The binder covered a mostly helical surface of KhpA, an RNA-binding protein from Actinomycetota. The middle of that surface was hydrophobic, made of alanine, valine, isoleucine, leucine and methionine side chains. Several arginines and a lysine clustered at one edge, and another arginine stood at the far end. None of these binders was ever made or assayed, so all structures and outcomes are computed predictions.

Target sequence: MSEEDLASEDSANQQDPAGSGARPVQATAVLEHIARSLVETPDSVRVEVVDGPSHPRLNLYVAQGDMGRIIGKRGRMASAIRIVTRAAAARDGVEIDVEFVD

Starting minibinder, 92 residues: SEEELEELLEEFAEIKEDDPDNPKEAVVVLAKIIVALFEFLIEDAEEEDEEDKKEIKKVRKKLEKIKKESDPEEKQKLFRKYTNDFIKFANN

The binder met KhpA through helices 1, 2 and 4, with helix 2 across the hydrophobic middle. Each round made substitutions in the running best binder, and they were carried forward only if the prediction improved.

Round 1 put tyrosine in place of Leu5 and asparagine in place of Phe12, both in helix 1. Leu5 had rested on target Val84 and Ala87, and Phe12 on target Ala29, Val30 and His33. Predicted affinity fell. Tyr5 lay against target Ile83 and Ala87, while Asn12 only grazed target Arg91. Losing the aromatic cover at position 12 was a plausible cost, though the tyrosine may have contributed.

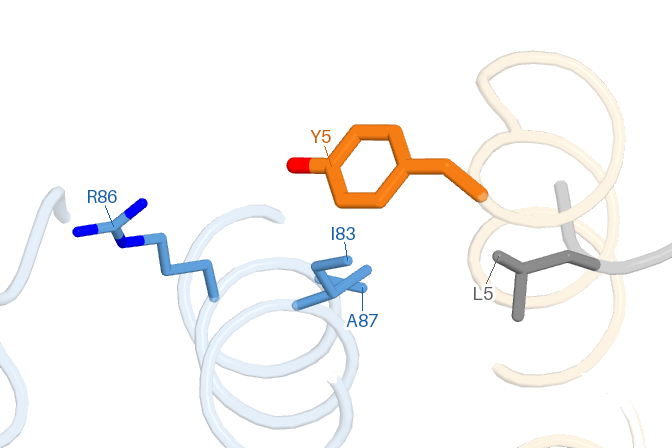
Tyrosine (orange) in place of Leu5 (gray) near target Ile83, Arg86 and Ala87 (blue), with the old binder laid onto the new pose. Throughout, dashed lines are the polar contacts of just the one model drawn; a bond that most other predictions lack is treated as absent in the text.

Round 2 tried aspartate in place of both Glu48, a loop residue salt-bridged to target Arg76, and Asn84, which hydrogen-bonded from helix 4 to target Arg69. Computed binding stayed about level. Each aspartate formed a salt bridge with the same arginine its predecessor had met, probably an even trade of polar contacts.

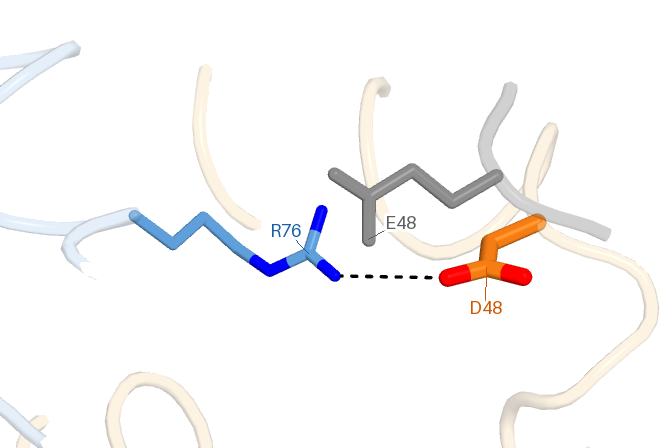
Aspartate in place of Glu48, beside target Arg76.

In round 3, valine went in place of Leu41, glycine in place of Glu47 and isoleucine in place of Ala90. Leu41 had touched target Arg76 and Met77, and Glu47 had no lasting partner. Ala90 had touched target Met77 and shared a backbone hydrogen bond with target Lys73. Predicted affinity hardly moved. Val41 and Ile90 preserved those contacts, suggesting that both sites tolerated another aliphatic side chain.

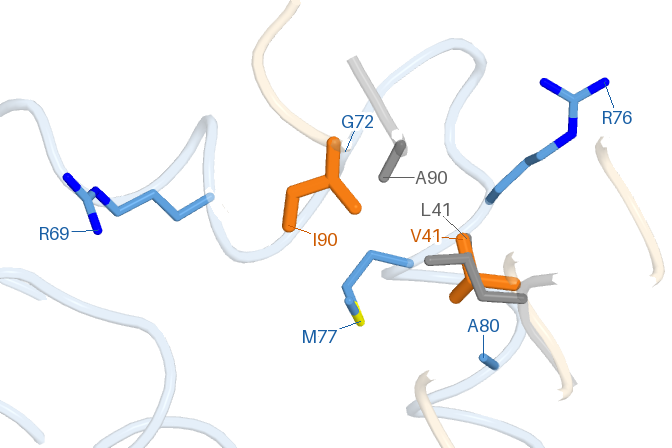
Valine in place of Leu41 and isoleucine in place of Ala90, near target Arg69, Arg76 and Met77.

Round 4 set glutamate in place of Leu41 and tryptophan in place of Asp44, in helix 2. The leucine had lain on target Arg76 and Met77, and the aspartate had brushed that arginine. The pair was predicted to weaken binding. Both new side chains leaned on target Arg76, but position 41 lost target Met77, which likely preferred a hydrocarbon neighbor to a carboxylate.

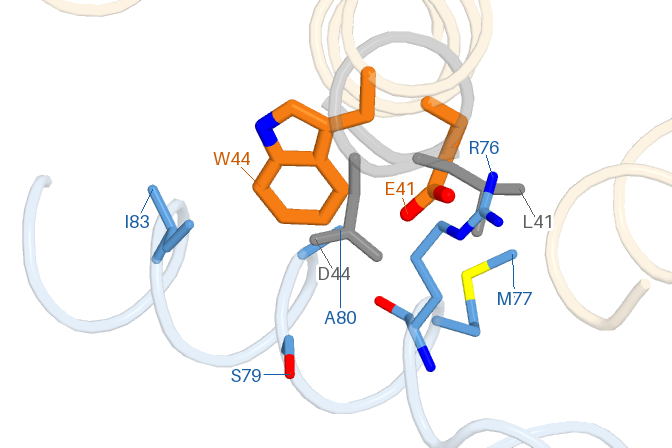
Glutamate in place of Leu41 and tryptophan in place of Asp44, near target Arg76, Met77 and Ala80.

Round 5 combined arginine in place of Glu10, which lay against target Arg91, with aspartate in place of Glu48, the partner of target Arg76. The variant came out about even in the prediction. Asp48 bridged target Arg74 and Arg76, and binder Asp44 and Glu51 gained salt bridges too. Arg10 brought a positive charge close to target Arg91, perhaps offsetting those gains.

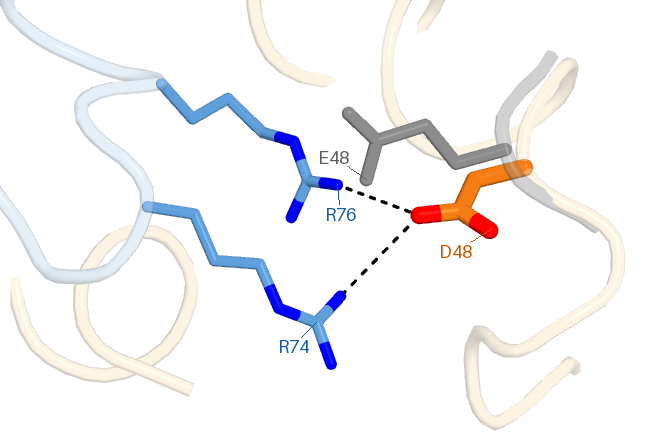
Aspartate in place of Glu48, with target Arg74 and Arg76.

Round 6 introduced methionine in place of Ala13, which just reached target Gln26, and tyrosine in place of Asn84, which hydrogen-bonded to target Arg69. Computed binding went down sharply. The binder could not be placed reliably, leaving no contacts to explain why.

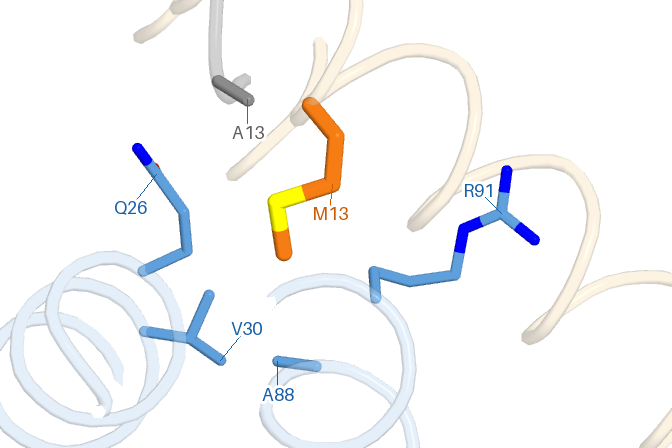
Methionine in place of Ala13, near target Gln26, Val30, Ala88 and Arg91.

Round 7 put tyrosine in place of Glu2 and leucine in place of Lys16, two helix 1 residues without a steady hold on KhpA. Predicted affinity rose, and this variant replaced the starting design as the running best. Tyr2 settled on target Ala87 and Leu16 skimmed target Ala29, possibly extending the helix's hydrophobic face at both ends.

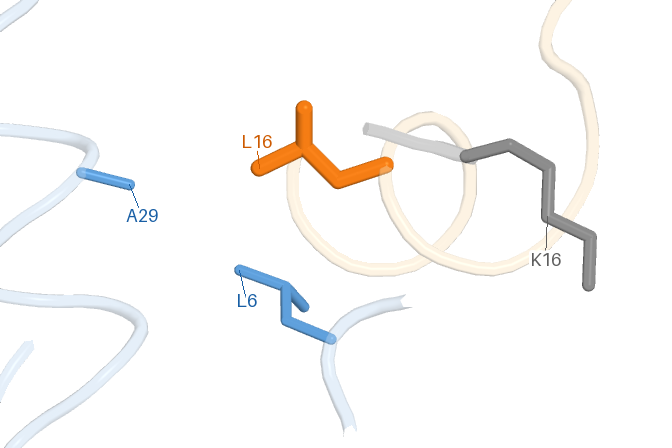
Leucine in place of Lys16, near target Leu6 and Ala29.

Round 8 brought tryptophan in place of Leu5, arginine in place of Glu10, histidine in place of Leu16 and tyrosine in place of Ala45. Leu5 had covered target Val84 and Ala87, and Glu10 had met target Arg91. Leu16 and Ala45 had lightly touched target Ala29 and Arg76, respectively. The set was predicted to destabilize the complex greatly. Trp5 shifted to target Ile83 and Val84, binder Tyr2 left target Ala87, and binder Phe12 left target His33. The bulky indole may have displaced helix 1.

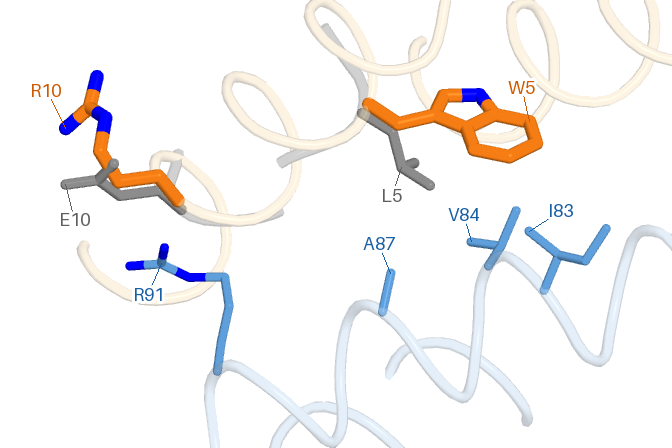
Tryptophan in place of Leu5 and arginine in place of Glu10, near target Ile83, Val84, Ala87 and Arg91.

Round 9 tested aspartate in place of Leu41, which sat on target Arg76 and Met77, and phenylalanine in place of Glu48, by then only grazing target Arg76. The variant came out far behind in the prediction, with no dependable binding position. As in round 4, an acid beside target Met77 was a suspect, though no contacts could confirm it.

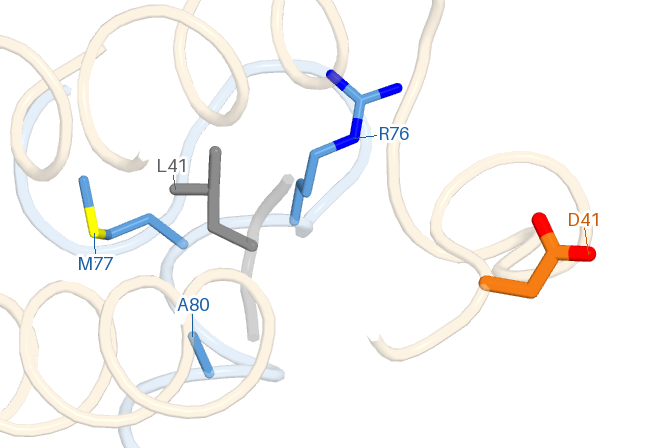
Aspartate in place of Leu41 near target Arg76, Met77 and Ala80, with the variant laid onto the earlier design's pose.

In round 10, valine went in place of Leu9, arginine in place of Leu30, isoleucine in place of Asn84 and leucine in place of Phe89. Leu9 had nestled among target Val30, Ala87 and Ala88. The others had met target His33, Arg69 and, faintly, Arg76, respectively. Predicted affinity fell steeply. Val9 touched target Val84 and Ala87, and Ile84 lost the hydrogen bond to target Arg69. That loss and the shorter reach at position 9 may have outweighed new backbone hydrogen bonds at binder Arg30 and Leu89.

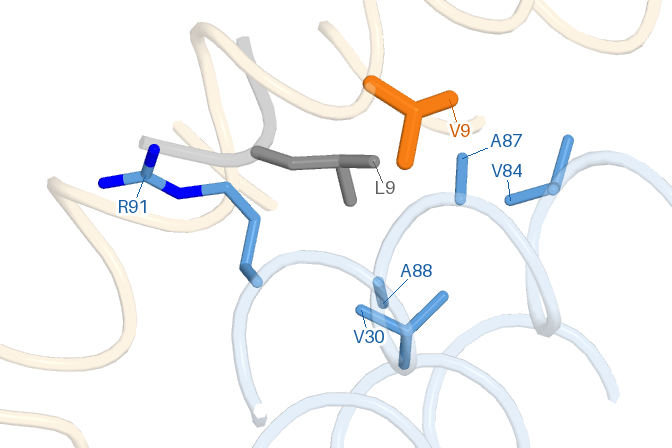
Valine in place of Leu9, near target Val30, Val84, Ala87 and Ala88.

Round 11 paired valine in place of Ala13, then resting on target Gln26, with aspartate in place of Glu48, which brushed target Arg76. Computed binding went up, and both substitutions were carried forward. Val13 stayed on target Gln26, Asp48 bridged to target Arg74, and binder Glu51 paired with target Arg76. Asp48 had appeared in two neutral rounds, hinting that the valine helped, but neither substitution was tested alone.

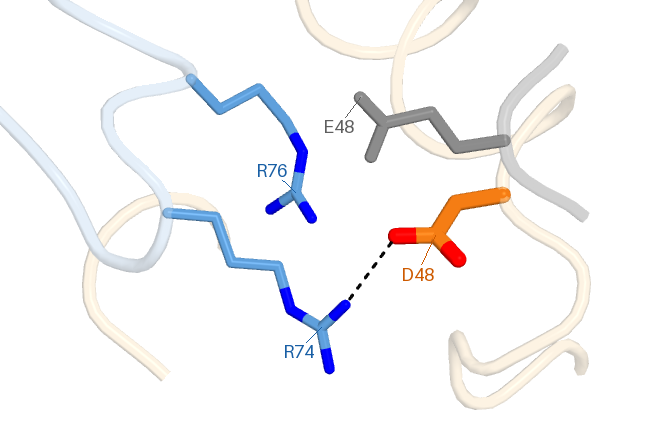
Aspartate in place of Glu48, near target Arg74 and Arg76.

Round 12 set tryptophan in place of Phe12, which covered target Val30 and His33, and leucine in place of Ile87, which held helix 4 against target Leu38 and Arg69. Together they were predicted to weaken binding severely. Trp12 kept only target Val30, and Leu87 made only glancing contacts. Both substitutions preserved hydrophobic character, so shape probably mattered at one or both sites.

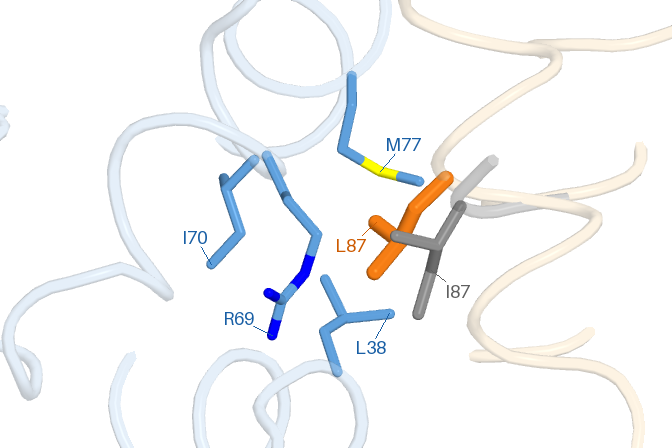
Leucine in place of Ile87, near target Leu38, Arg69 and Met77.

Round 13 used alanine in place of Val13, isoleucine in place of Phe40 and glutamine in place of Ala45. Val13 had touched target Gln26, Phe40 target Ile83 and Val84, and Ala45 target Arg76. Computed binding went far down. Gln45 hydrogen-bonded to target Arg76, but binder Asp44 lost its salt bridge there. Ile40 missed target Val84 and Ala13 scarcely reached target Gln26, so thinner packing was a likely contributor.

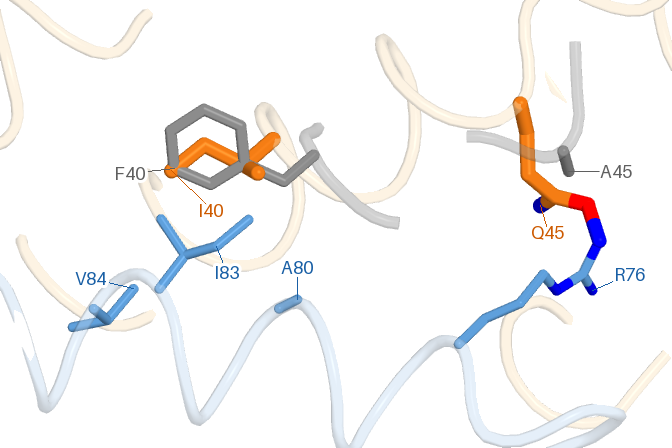
Isoleucine in place of Phe40 and glutamine in place of Ala45, near target Arg76, Ile83 and Val84.

Round 14 put lysine in place of Leu9, which contacted target Val30, Ala87 and Ala88, and arginine in place of Phe89, which had no persistent partner. Predicted affinity fell a long way, and no trustworthy arrangement of the complex emerged. A charge in the hydrophobic site around position 9 was one possible cause.

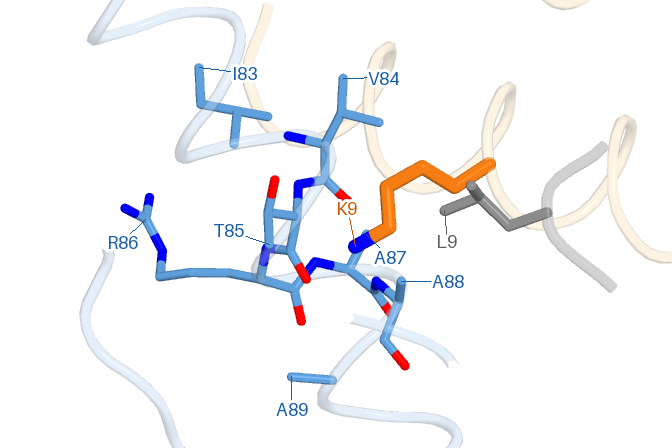
Lysine in place of Leu9 near target Val84, Ala87 and Ala88, with the variant laid onto the earlier design's pose.

Round 15 tried tryptophan in place of Leu5, phenylalanine in place of Leu37 and glutamine in place of Ile87. Leu5 had touched target Val84, Leu37 had sat among target Ile34, Ala80, Ile81 and Val84, and Ile87 had met target Leu38 and Arg69. This variant came out far behind in the prediction. Trp5 kept its partner, and Gln87 traded packing against target Leu38 for a hydrogen bond to its backbone. Phe37 reached only target Met77 and Ala80, suggesting that the ring fitted the central site poorly.

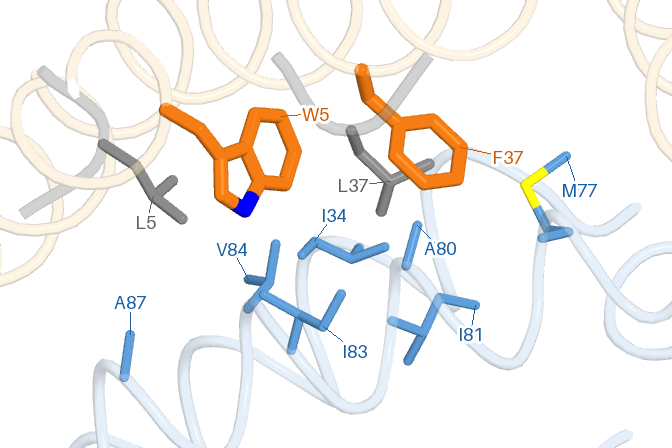
Phenylalanine in place of Leu37 and tryptophan in place of Leu5, near target Ile34, Met77, Ala80, Ile81 and Val84.

Round 16 introduced isoleucine in place of Leu9, lysine in place of Glu10 and alanine in place of Val29. Leu9 had contacted target Val30, Ala87 and Ala88, Glu10 had salt-bridged to target Arg91, and Val29 had no regular partner. The trio was predicted to stabilize the complex and became the running best. Ile9 kept both alanines and exchanged target Val30 for Arg91, against which Lys10 also lay. With a salt bridge lost, the contacts did not readily explain the gain.

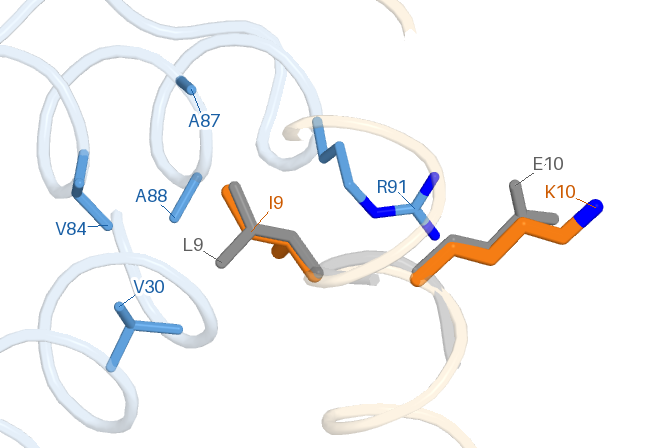
Isoleucine in place of Leu9 and lysine in place of Glu10, near target Val30, Ala87, Ala88 and Arg91.

In round 17, lysine went in place of Phe79 and isoleucine in place of Thr83, helix 4 residues that had not consistently touched KhpA. Computed binding went down heavily. The binder's placement was too uncertain to interpret, though removing the phenylalanine might have disturbed its own fold.

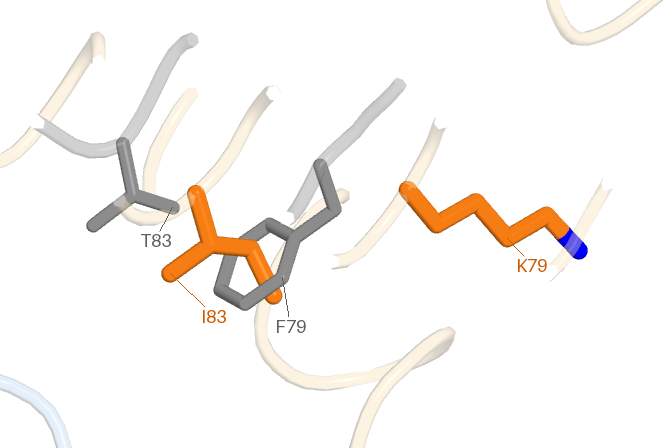
Lysine in place of Phe79 and isoleucine in place of Thr83, with no target residue near enough to draw.

Round 18 combined asparagine in place of Tyr2, valine in place of Leu41, methionine in place of Ala45 and isoleucine in place of Thr83. Tyr2 had rested on target Ile83, Leu41 on target Arg76 and Met77, and Ala45 on target Arg76, while Thr83 had no steady partner. The combination was predicted to strengthen binding and was kept. Asn2 let go of the target, Val41 and Met45 retained their predecessors' partners, and binder Ile83 grazed target Ser37. Binder Leu37 gained target Met77 and binder Phe40 regained target Val84, so helix 2 may have seated more closely. The tolerance of binder Ile83 here also pointed toward Lys79 as the problem in round 17.

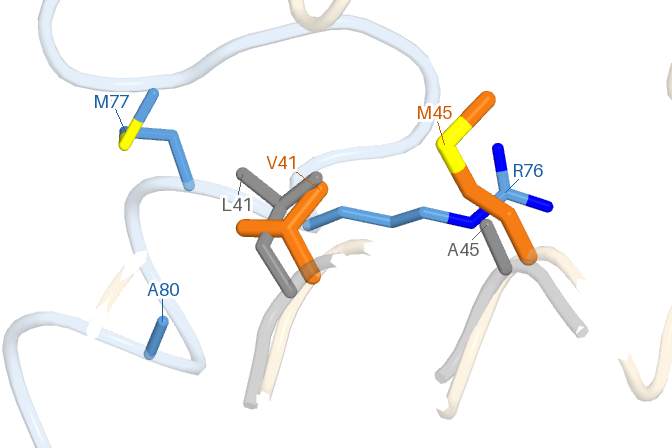
Valine in place of Leu41 and methionine in place of Ala45, near target Arg76, Met77 and Ala80.

Round 19 put phenylalanine in place of Ile33, methionine in place of both Ile34 and Phe40, and leucine in place of Asn91. Binder Ile33 had pressed on target Ile34, and binder Ile34 had skimmed target Ile34 and Ser37. Phe40 had covered target Ile83 and Val84, and Asn91 had brushed target Gly68, Arg69, Gly72 and Lys73. Predicted affinity fell sharply. Phe33, Met34 and Leu91 all made fuller contact, but Met40 slid from target Val84 to Ala80 and binder Leu5 lost target Ala87. Central crowding or the missing ring at position 40 could have been responsible.

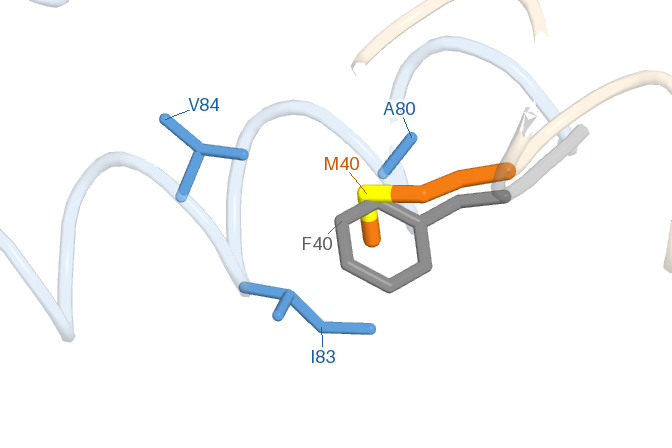
Methionine in place of Phe40, near target Ala80, Ile83 and Val84.

The round 18 design was the best overall. It carried the substitutions of rounds 7, 11, 16 and 18, with Asn2 superseding Tyr2. It came out far ahead of the start in the prediction, and its interface was modelled with confidence.

Final sequence: SNEELEELIKEFVEILEDDPDNPKEAVVALAKIIVALFEFVIEDMEEDDEEDKKEIKKVRKKLEKIKKESDPEEKQKLFRKYINDFIKFANN

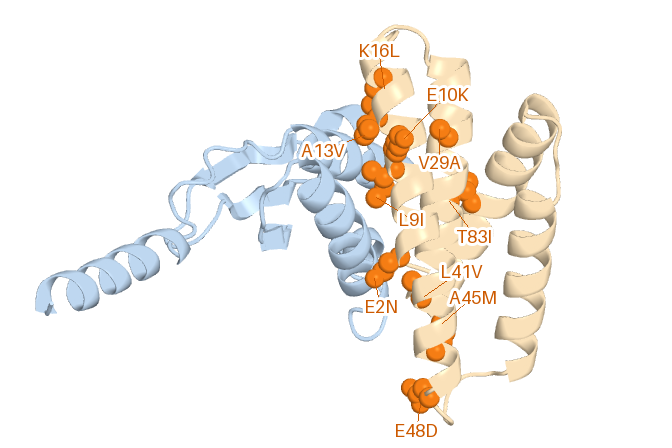
The whole final complex, with KhpA pale blue, the binder pale orange and the side chains that differ from the start as orange spheres.

The predictions favored a closely fitted hydrophobic center with an acidic edge, although substitutions always came in groups, so each single preference remained an inference. On binder helix 2, that meant leucine at 37 against target Met77, Ala80, Ile81 and Val84, phenylalanine at 40 over target Ile83 and Val84, and valine or leucine at 41 beside target Met77, supported by binder Ile33 and Phe38. Helix 1 did best with leucine at 5 and isoleucine at 9 around target Ala87, phenylalanine at 12 on target Val30 and His33, and valine at 13 on target Gln26. On helix 4, Ile87 suited target Leu38 and Arg69, while the backbone at 90 hydrogen-bonded to target Lys73. Binder Asp44, Asp48 and Glu51 complemented target Lys73, Arg74 and Arg76, with binder Met45 lying against the last of these. The predictions disfavored variants with an acid at binder position 41, lysine at 9 or 79, aromatic rings at 5, 33 or 37, or replacements for Phe12, Phe40 or Ile87.